Interviewer: Which residue stands out at this site?

Designer: An arginine on a target strand, surrounded in the starting model by a tryptophan, a tyrosine and two aspartates from the antibody. The target is a Hedgehog/Intein (Hint) domain-containing protein from Paracoccaceae. Every structure and binding outcome here is computed rather than measured.

Interviewer: The target sequence is MTRSIHDSLLTRNTTCSSSIGATTLPIGTIIYTLDGALPVEYLSPGDRIVTRAGVKKLRGVLTNRSGFQLSFDRPEVFYADGAEIRAI

The starting antibody Fv is VH: EVQLQQSGAELVKPGASVKLSCKASGYSFTELTMYWVKQRPGQGPEWIGEIYVLNLKIKFNEKFKSKATLTVDKSSSTAYIQLSSLTSEDSAVYYCSSTVWDIETYTLYEYWGQGTTLTVSS VL: DVVMTQTPKFLLVSAGDRVTITCKASQSVDDDLAWYQQKPGQSPKLLIYYASNRHTGVPDRFTGSGYGTDFTFTISAVQAEDLAVYFCQQLDSVPKTFGGGTKLEIK

Folding the sequences together gives this model.
Amino acid sequence: MTRSIHDSLLTRNTTCSSSIGATTLPIGTIIYTLDGALPVEYLSPGDRIVTRAGVKKLRGVLTNRSGFQLSFDRPEVFYADGAEIRAI
Amino acid sequence: EVQLQQSGAELVKPGASVKLSCKASGYSFTELTMYWVKQRPGQGPEWIGEIYVLNLKIKFNEKFKSKATLTVDKSSSTAYIQLSSLTSEDSAVYYCSSTVWDIETYTLYEYWGQGTTLTVSS
Amino acid sequence: DVVMTQTPKFLLVSAGDRVTITCKASQSVDDDLAWYQQKPGQSPKLLIYYASNRHTGVPDRFTGSGYGTDFTFTISAVQAEDLAVYFCQQLDSVPKTFGGGTKLEIK
């Protein structure tokens, strides 16, 4: 396993769920995209994701033991299994 | 901090196939998007395509669909491009590149291999 | 395919001069525009991403601006080490096309 690009501890854990749903998404979670409703594990950077503020480009996907975390140019609210989820 | 080490120069005959490699180190390979660029002398670069290592999703320049195949070997942290039915038009430097998005700082990091020179000659 | 029209193709300047390079996209690419430097015999190096963000370690003299179709890259005071070819690339849509390049020479 190669080491982390930035050695930051900031992305390893978002145990504080007060980040308003900006938490890990389990494998199989359905995300609304311009290409349809897709499982989160099928997404890649550059994909066009439906957010409350319109369609936004996915910039990054962070994985950990519990699943996936999506990242954009700024915090966005997107749709995961029909619920609004905030990305941080 | 990501380092991309590409395989050595290749001299091949028309009609053959070649497989070029790009070994990544210094970061989690599965989090990388690996992409390939062709650059002929005196010309601008040409984006060939990319593979997101985590899920093997490929985005591809249609111009190269029948020419190039992108793969990865996760166990060796190596990306490959296979070029088939080679002609003199395939003679170029081929670069691999990788990008990573830092979710904490909203920062893009991008790294390039040193390039592999492919010469196709009869 | 999105066509990136880069101008000028060649610049010969003196150290300390201000350099301006432009790229025009055939359709909107929002801010998904990068600028690269390629020194002789070297791989490309990312200077600017998302139109205006300097990549880590890039000096302040390199700046980018623009949105949509019209993008500008500026070197505020050229140094001898800036001798290179410069490229833009749009990253909005596949294929992620490059501009034709600008060769910068210092007299």

How do we tell their residues apart?

Designer: H: and L: mark the heavy and light chains, and target residues have no prefix. Numbering is sequential along each chain. Each mutant is made from, and compared with, the best design so far, called the reference.

Interviewer: In CDR-H2, H:Y52 rests against S44 and P45 in a target loop. What does H:Y52D do?

Designer: It is strongly disfavored by the calculation, and no reliable binding arrangement emerges. Aspartate probably cannot replace the broad surface that a ring offers to proline.

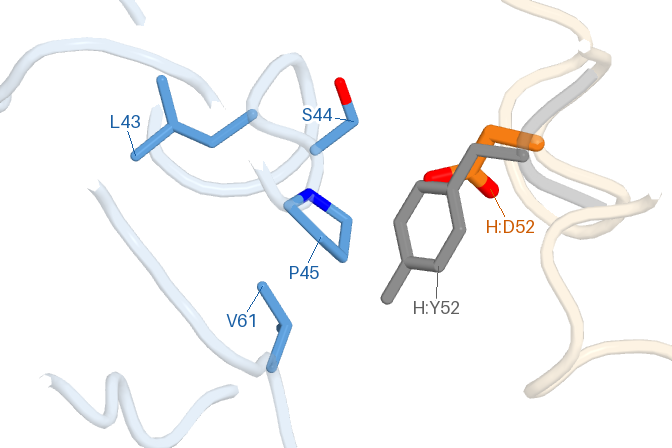
H:Y52D with target L43, S44, P45 and V61, showing the old side chain in gray, the new in orange and target residues in blue. The close-ups each come from a single predicted structure, whose polar contacts are dashed; only those that persist from model to model count as bonds in the text.

Interviewer: What about H:Y52F, against the same serine and proline?

Designer: That is predicted to be neutral, so tyrosine stays. Phenylalanine keeps both contacts and reaches V61, while H:K57 replaces H:N55 in hydrogen bonding to the Y42 backbone. The hydroxyl appears dispensable.

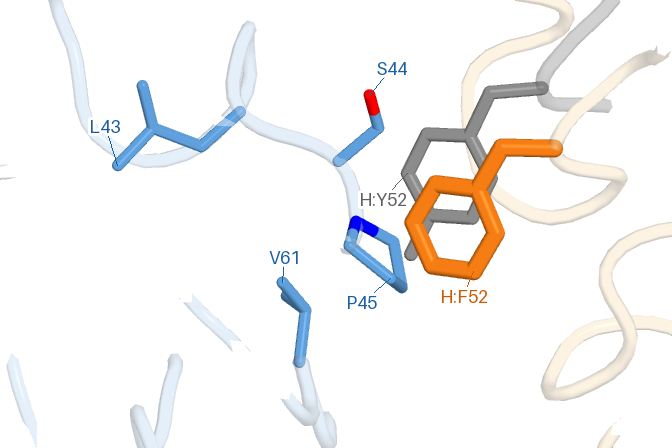
H:Y52F with target L43, S44, P45 and V61.

Interviewer: And H:Y52N, at that same loop?

Designer: Computed binding goes down sharply, leaving the antibody's placement uncertain. Asparagine is uncharged, so the problem it shares with aspartate is probably loss of the aromatic ring.

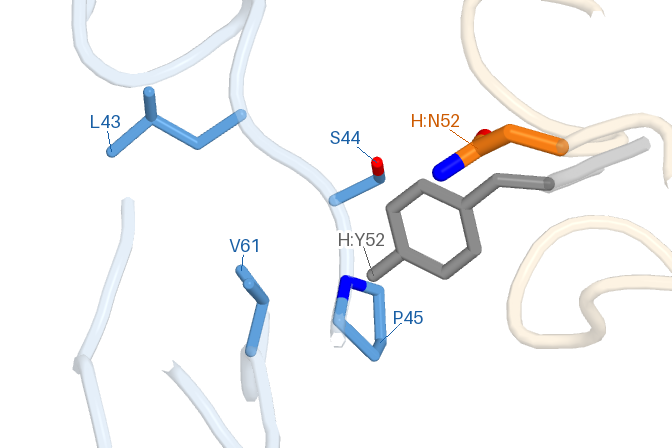
H:Y52N with target L43, S44, P45 and V61.

Interviewer: L:Y50 in CDR-L2 lies against that surrounded arginine, R59. How does L:Y50L fare?

Designer: Computed binding is about level, and the reference stays. Leucine only grazes R59 and D73. The complex shifts, losing the salt bridges from L:D30 to K57 and L:D31 to R59, while H:K57 gains a hydrogen bond to the Y42 backbone. Gains may offset losses, or those bridges may contribute little.

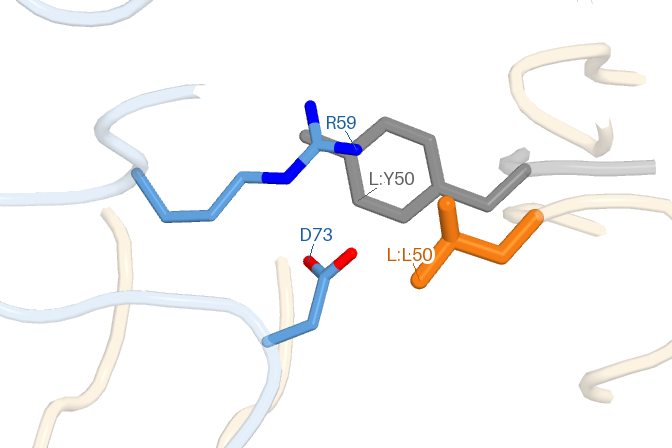
L:Y50L with target R59 and D73.

Interviewer: H:Y106 in CDR-H3 touches the loop residues D73, R74 and I88. What happens with H:Y106I?

Designer: The substitution is expected to hurt badly. There is no dependable model of the contacts, but a short, branched side chain plausibly cannot span the patch that tyrosine covers.

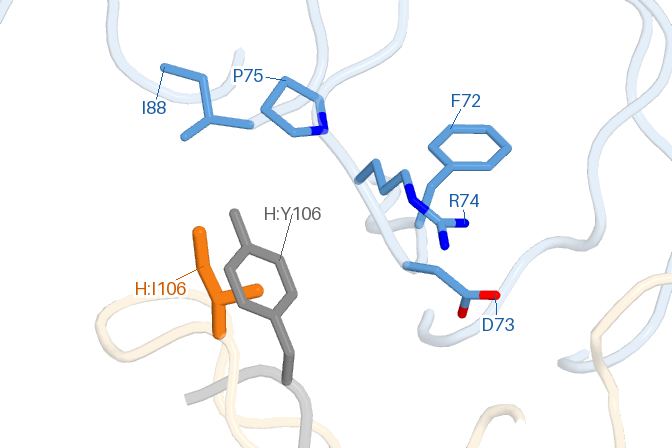
H:Y106I with target D73, R74, P75 and I88.

Interviewer: H:L54 in CDR-H2 leans on T63, in a strand. What about H:L54I?

Designer: This mutant is far less likely to bind, by the model, and has no convincing placement. Isoleucine matches leucine in size but branches nearer the backbone, which may crowd the antibody loop.

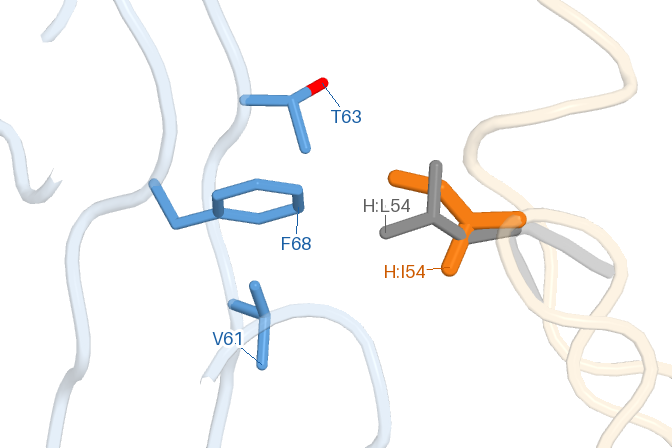
H:L54I with target V61, T63 and F68.

Interviewer: H:W101 in CDR-H3 covers R59 and G60 and hydrogen bonds to S71. What does H:W101Q do?

Designer: It is predicted to be highly deleterious, with the interface left unresolved. Glutamine can hydrogen bond, but probably cannot replace a flat ring lying over arginine and the backbone that glycine leaves exposed.

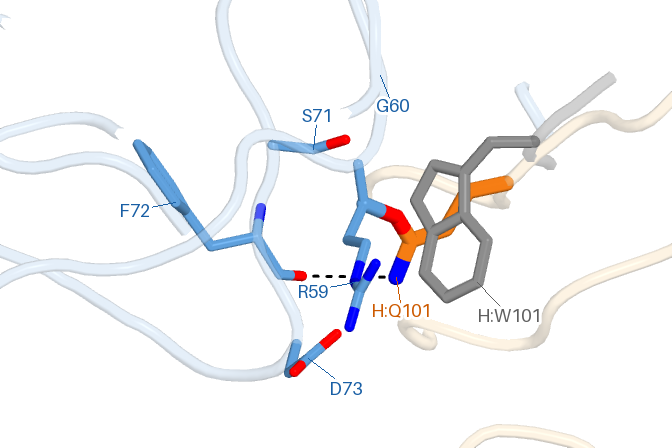
H:W101Q with target R59, G60 and S71.

Interviewer: Nearby, H:I103 touches S71. How does H:I103L compare?

Designer: Computed binding goes down steeply, and the resulting contacts are uncertain. Both residues are hydrophobic and equally large, so the position of the branch seems to matter.

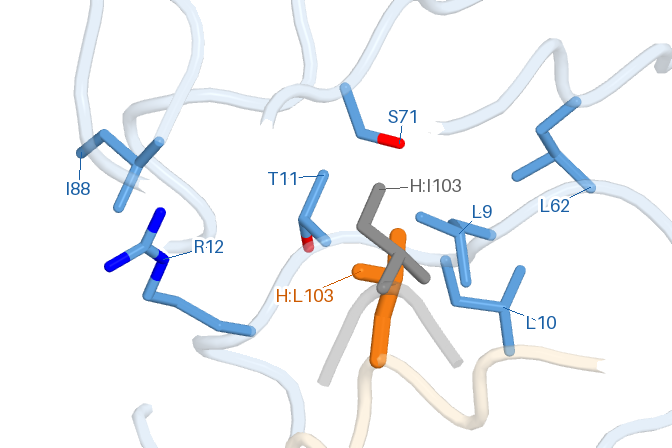
H:I103L with target L62, S71 and I88.

Interviewer: L:D31 in CDR-L1 forms a salt bridge with R59 but sits near the similarly charged D73. What about L:D31E?

Designer: It is predicted to be neutral and is not kept. Glutamate retains both the bridge and the acidic neighbor, so the extra length apparently leaves that balance intact.

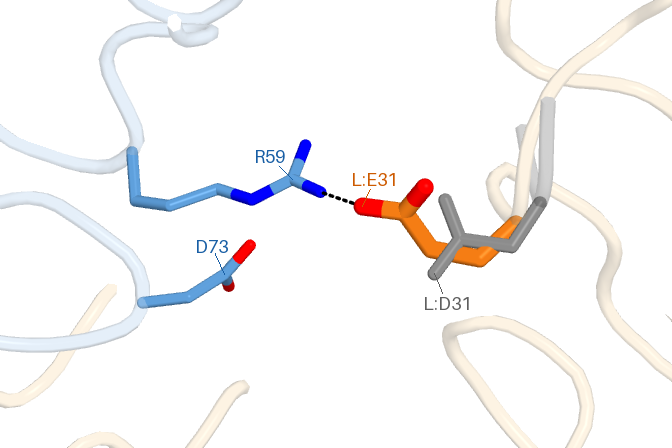
L:D31E with target R59 and D73.

Interviewer: H:V100 in CDR-H3 makes no consistent target contact. What follows from H:V100P?

Designer: The calculation disfavors it heavily and yields no trustworthy complex. Direct contacts don't explain this. Proline restricts the backbone and removes an amide hydrogen, which could distort the loop carrying H:W101.

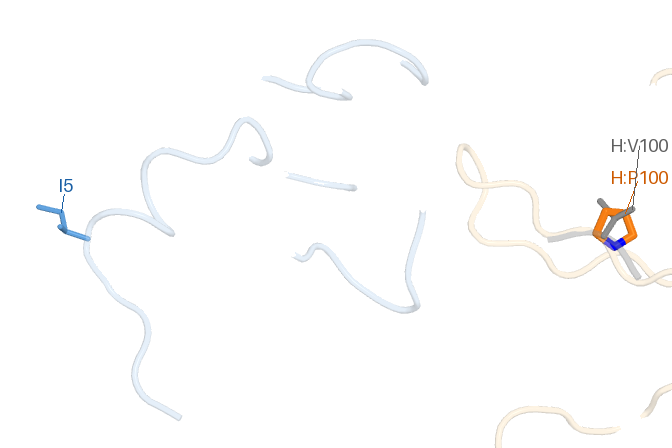
H:V100P with target I5.

Interviewer: Back at H:L54, which touches T63, what does H:L54F do?

Designer: Computed binding hardly changes, so leucine stays. Phenylalanine touches T63 and also F68, and the Y42 backbone hydrogen bond passes from H:N55 to H:K57. There seems to be room for bulk, which supports branching as isoleucine's problem.

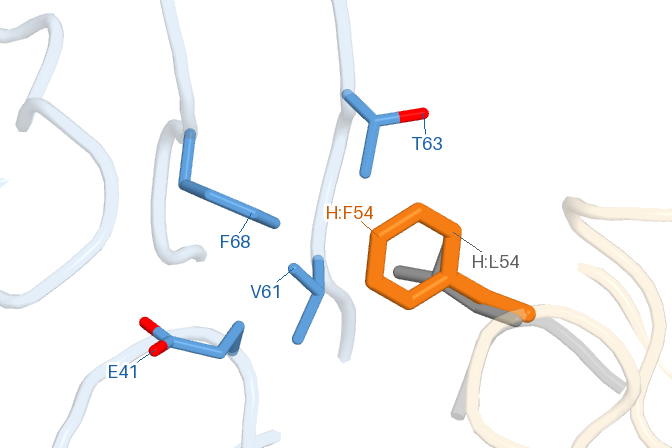
H:L54F with target E41, V61, T63 and F68.

Interviewer: Its neighbor H:N55 hydrogen bonds to the backbone of E41, Y42 and L43. What about H:N55R?

Designer: That is expected to hurt greatly, and the model cannot place the antibody with confidence. A compact amide suits close backbone contacts, whereas arginine is probably too long.

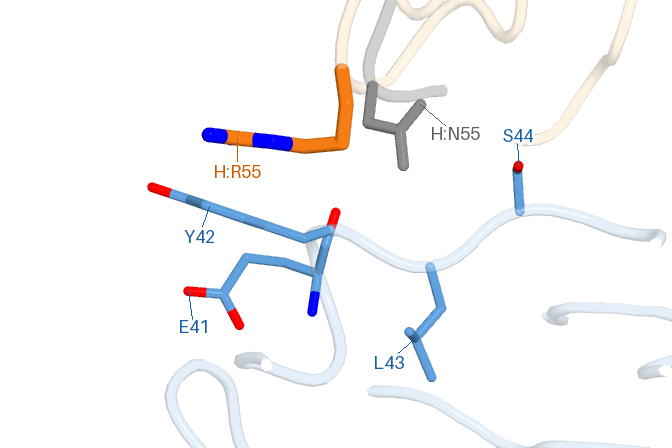
H:N55R with target E41, Y42, L43 and S44.

Interviewer: How does H:Y106F fare, where tyrosine touches D73, R74 and I88?

Designer: It is strongly disfavored by the calculation. The complex shifts and phenylalanine keeps only I88, although H:E104 gains contact with N13, including a backbone hydrogen bond. Together with the isoleucine mutant, this suggests that the hydroxyl helps seat the ring against a polar patch.

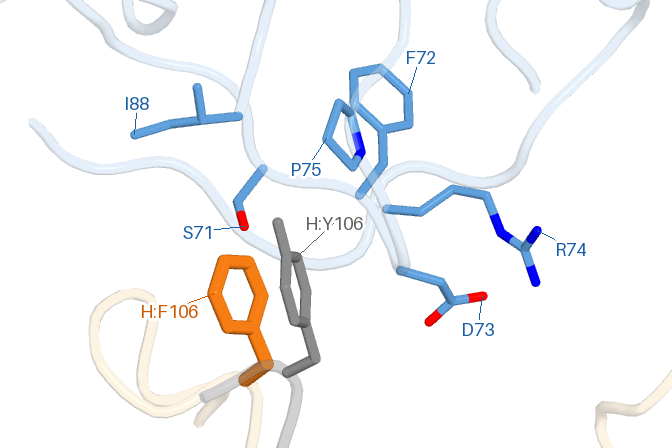
H:Y106F with target D73, R74, P75 and I88.

Interviewer: And H:I103V, where isoleucine touches S71?

Designer: Computed binding goes up, and this mutant becomes the reference. With the antibody repositioned, valine touches L62 and I88 as well as S71. It keeps the branch near the backbone that leucine lacks, and its smaller size may allow a closer fit.

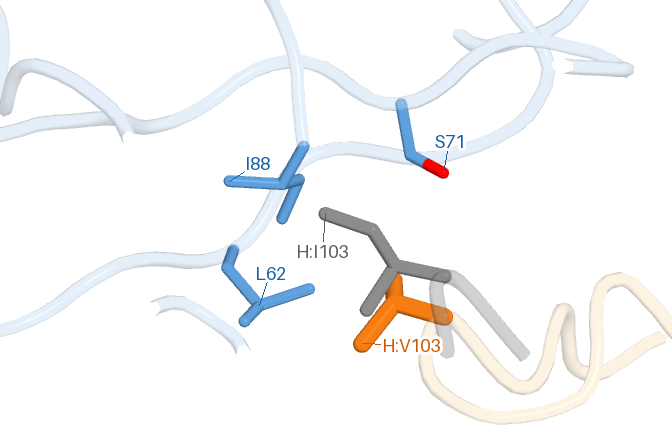
H:I103V with target L62, S71 and I88.

Interviewer: On that background, L:Y50 still lies against R59. What does L:Y50F do?

Designer: It is predicted to be neutral and is not carried forward. The ring stays on R59, though a shift breaks the salt bridges from L:D30 and L:D31. As with leucine, the position seems tolerant of another hydrophobic residue.

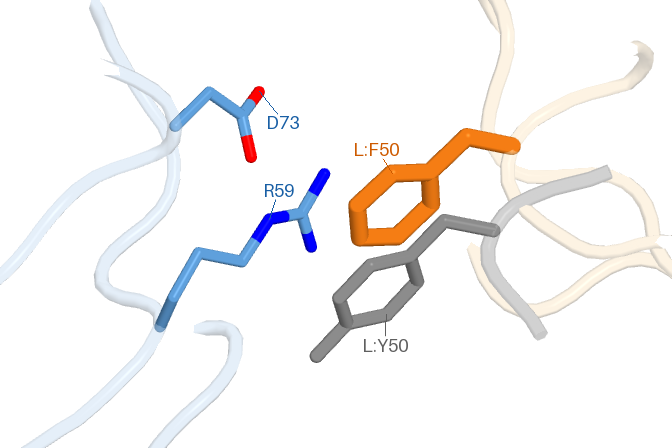
L:Y50F with target R59 and D73.

Interviewer: L:D30 in CDR-L1 forms a salt bridge with the target's K57. What about L:D30Y?

Designer: This mutant is less likely to bind, by the model. The complex shifts, and tyrosine finds no lasting partner. Other mutants lose that bridge without penalty, so added bulk or reduced negative charge near a basic patch may be responsible.

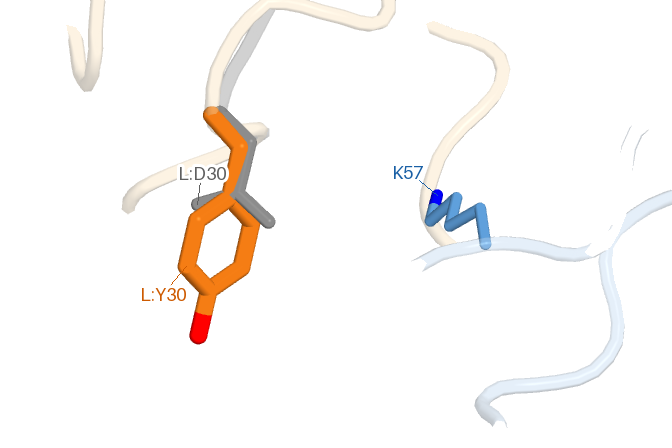
L:D30Y with target K57.

Interviewer: H:G26 in CDR-H1 has no persistent contact with the target. What happens with H:G26A?

Designer: It is predicted to be beneficial and joins H:I103V in the reference. The antibody shifts, but alanine makes no persistent contact either, so the contacts don't explain the gain. It might reduce the loop's flexibility.

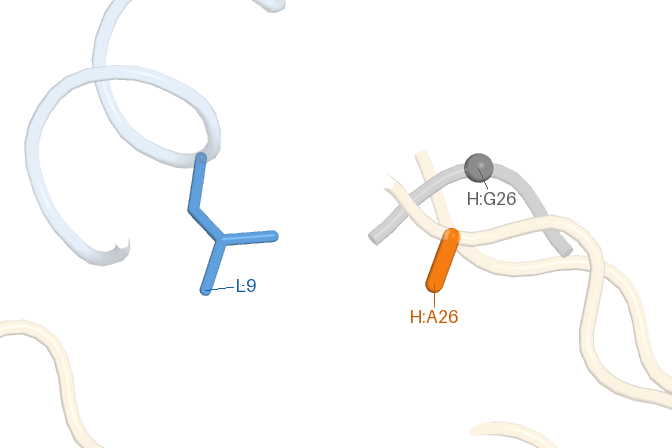
H:G26A with target L9.

Interviewer: Next door, H:Y27 also lacks a regular target partner. How does H:Y27H compare?

Designer: Computed binding stays about the same, so tyrosine remains. The complex shifts and histidine just brushes S4, probably too lightly to matter.

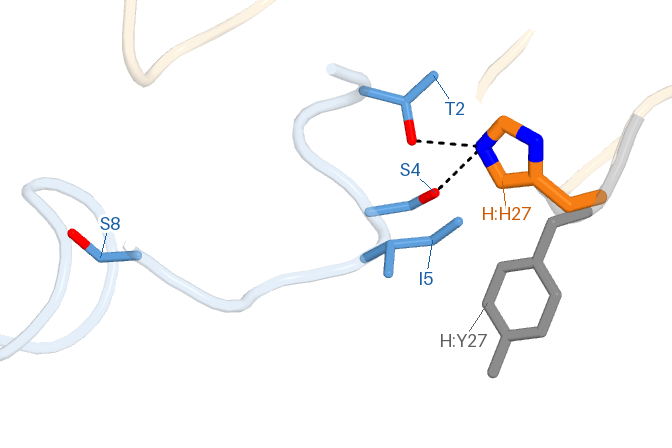
H:Y27H with target T2, S4, I5 and S8.

Interviewer: Which design comes out best overall?

Designer: The one carrying H:I103V and H:G26A. It is favored over the start by the calculation, with moderate confidence in its predicted interface. Its sequence is VH: EVQLQQSGAELVKPGASVKLSCKASAYSFTELTMYWVKQRPGQGPEWIGEIYVLNLKIKFNEKFKSKATLTVDKSSSTAYIQLSSLTSEDSAVYYCSSTVWDVETYTLYEYWGQGTTLTVSS VL: DVVMTQTPKFLLVSAGDRVTITCKASQSVDDDLAWYQQKPGQSPKLLIYYASNRHTGVPDRFTGSGYGTDFTFTISAVQAEDLAVYFCQQLDSVPKTFGGGTKLEIK

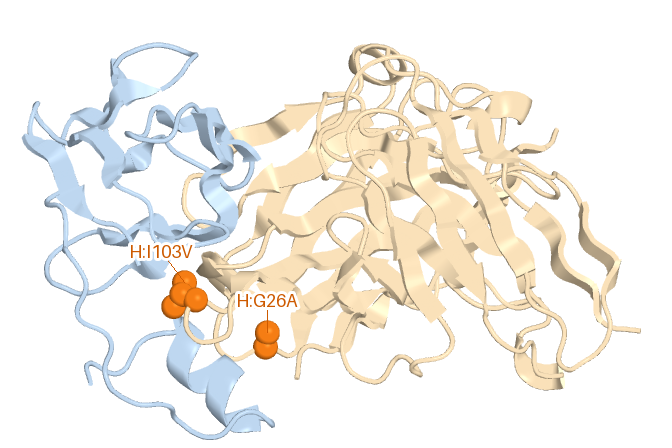
The final complex, with the target in pale blue, the binder in pale orange, and the H:G26A and H:I103V side chains as orange spheres.

Interviewer: So what does this target want from a binder?

Designer: The predictions favor closely fitted heavy-chain side chains. In CDR-H2, that means an aromatic ring at H:52 against S44 and P45, leucine or phenylalanine at H:54 against T63, and asparagine at H:55 for the target backbone. In CDR-H3, it means tryptophan at H:101 over R59 and G60, valine at H:103 against L62 and S71, and tyrosine at H:106 beside D73. Alanine at H:26 is expected to help indirectly.

Around these, the modelled charges are complementary. L:D31, L:D32 and L:D92 meet the basic patch of R48, K57 and R59, while H:K57 and H:K59 meet D47, although most of those pairings are not probed individually. L:50 accepts leucine or phenylalanine, and L:31 accepts either acid.

The predictions argue against small polar residues at H:52, glutamine at H:101, arginine at H:55, proline at H:100 and tyrosine at L:30. They also warn against trusting a substitution because it looks conservative: moving a branch at H:54 or H:103, or removing the hydroxyl at H:106, sharply lowers computed binding.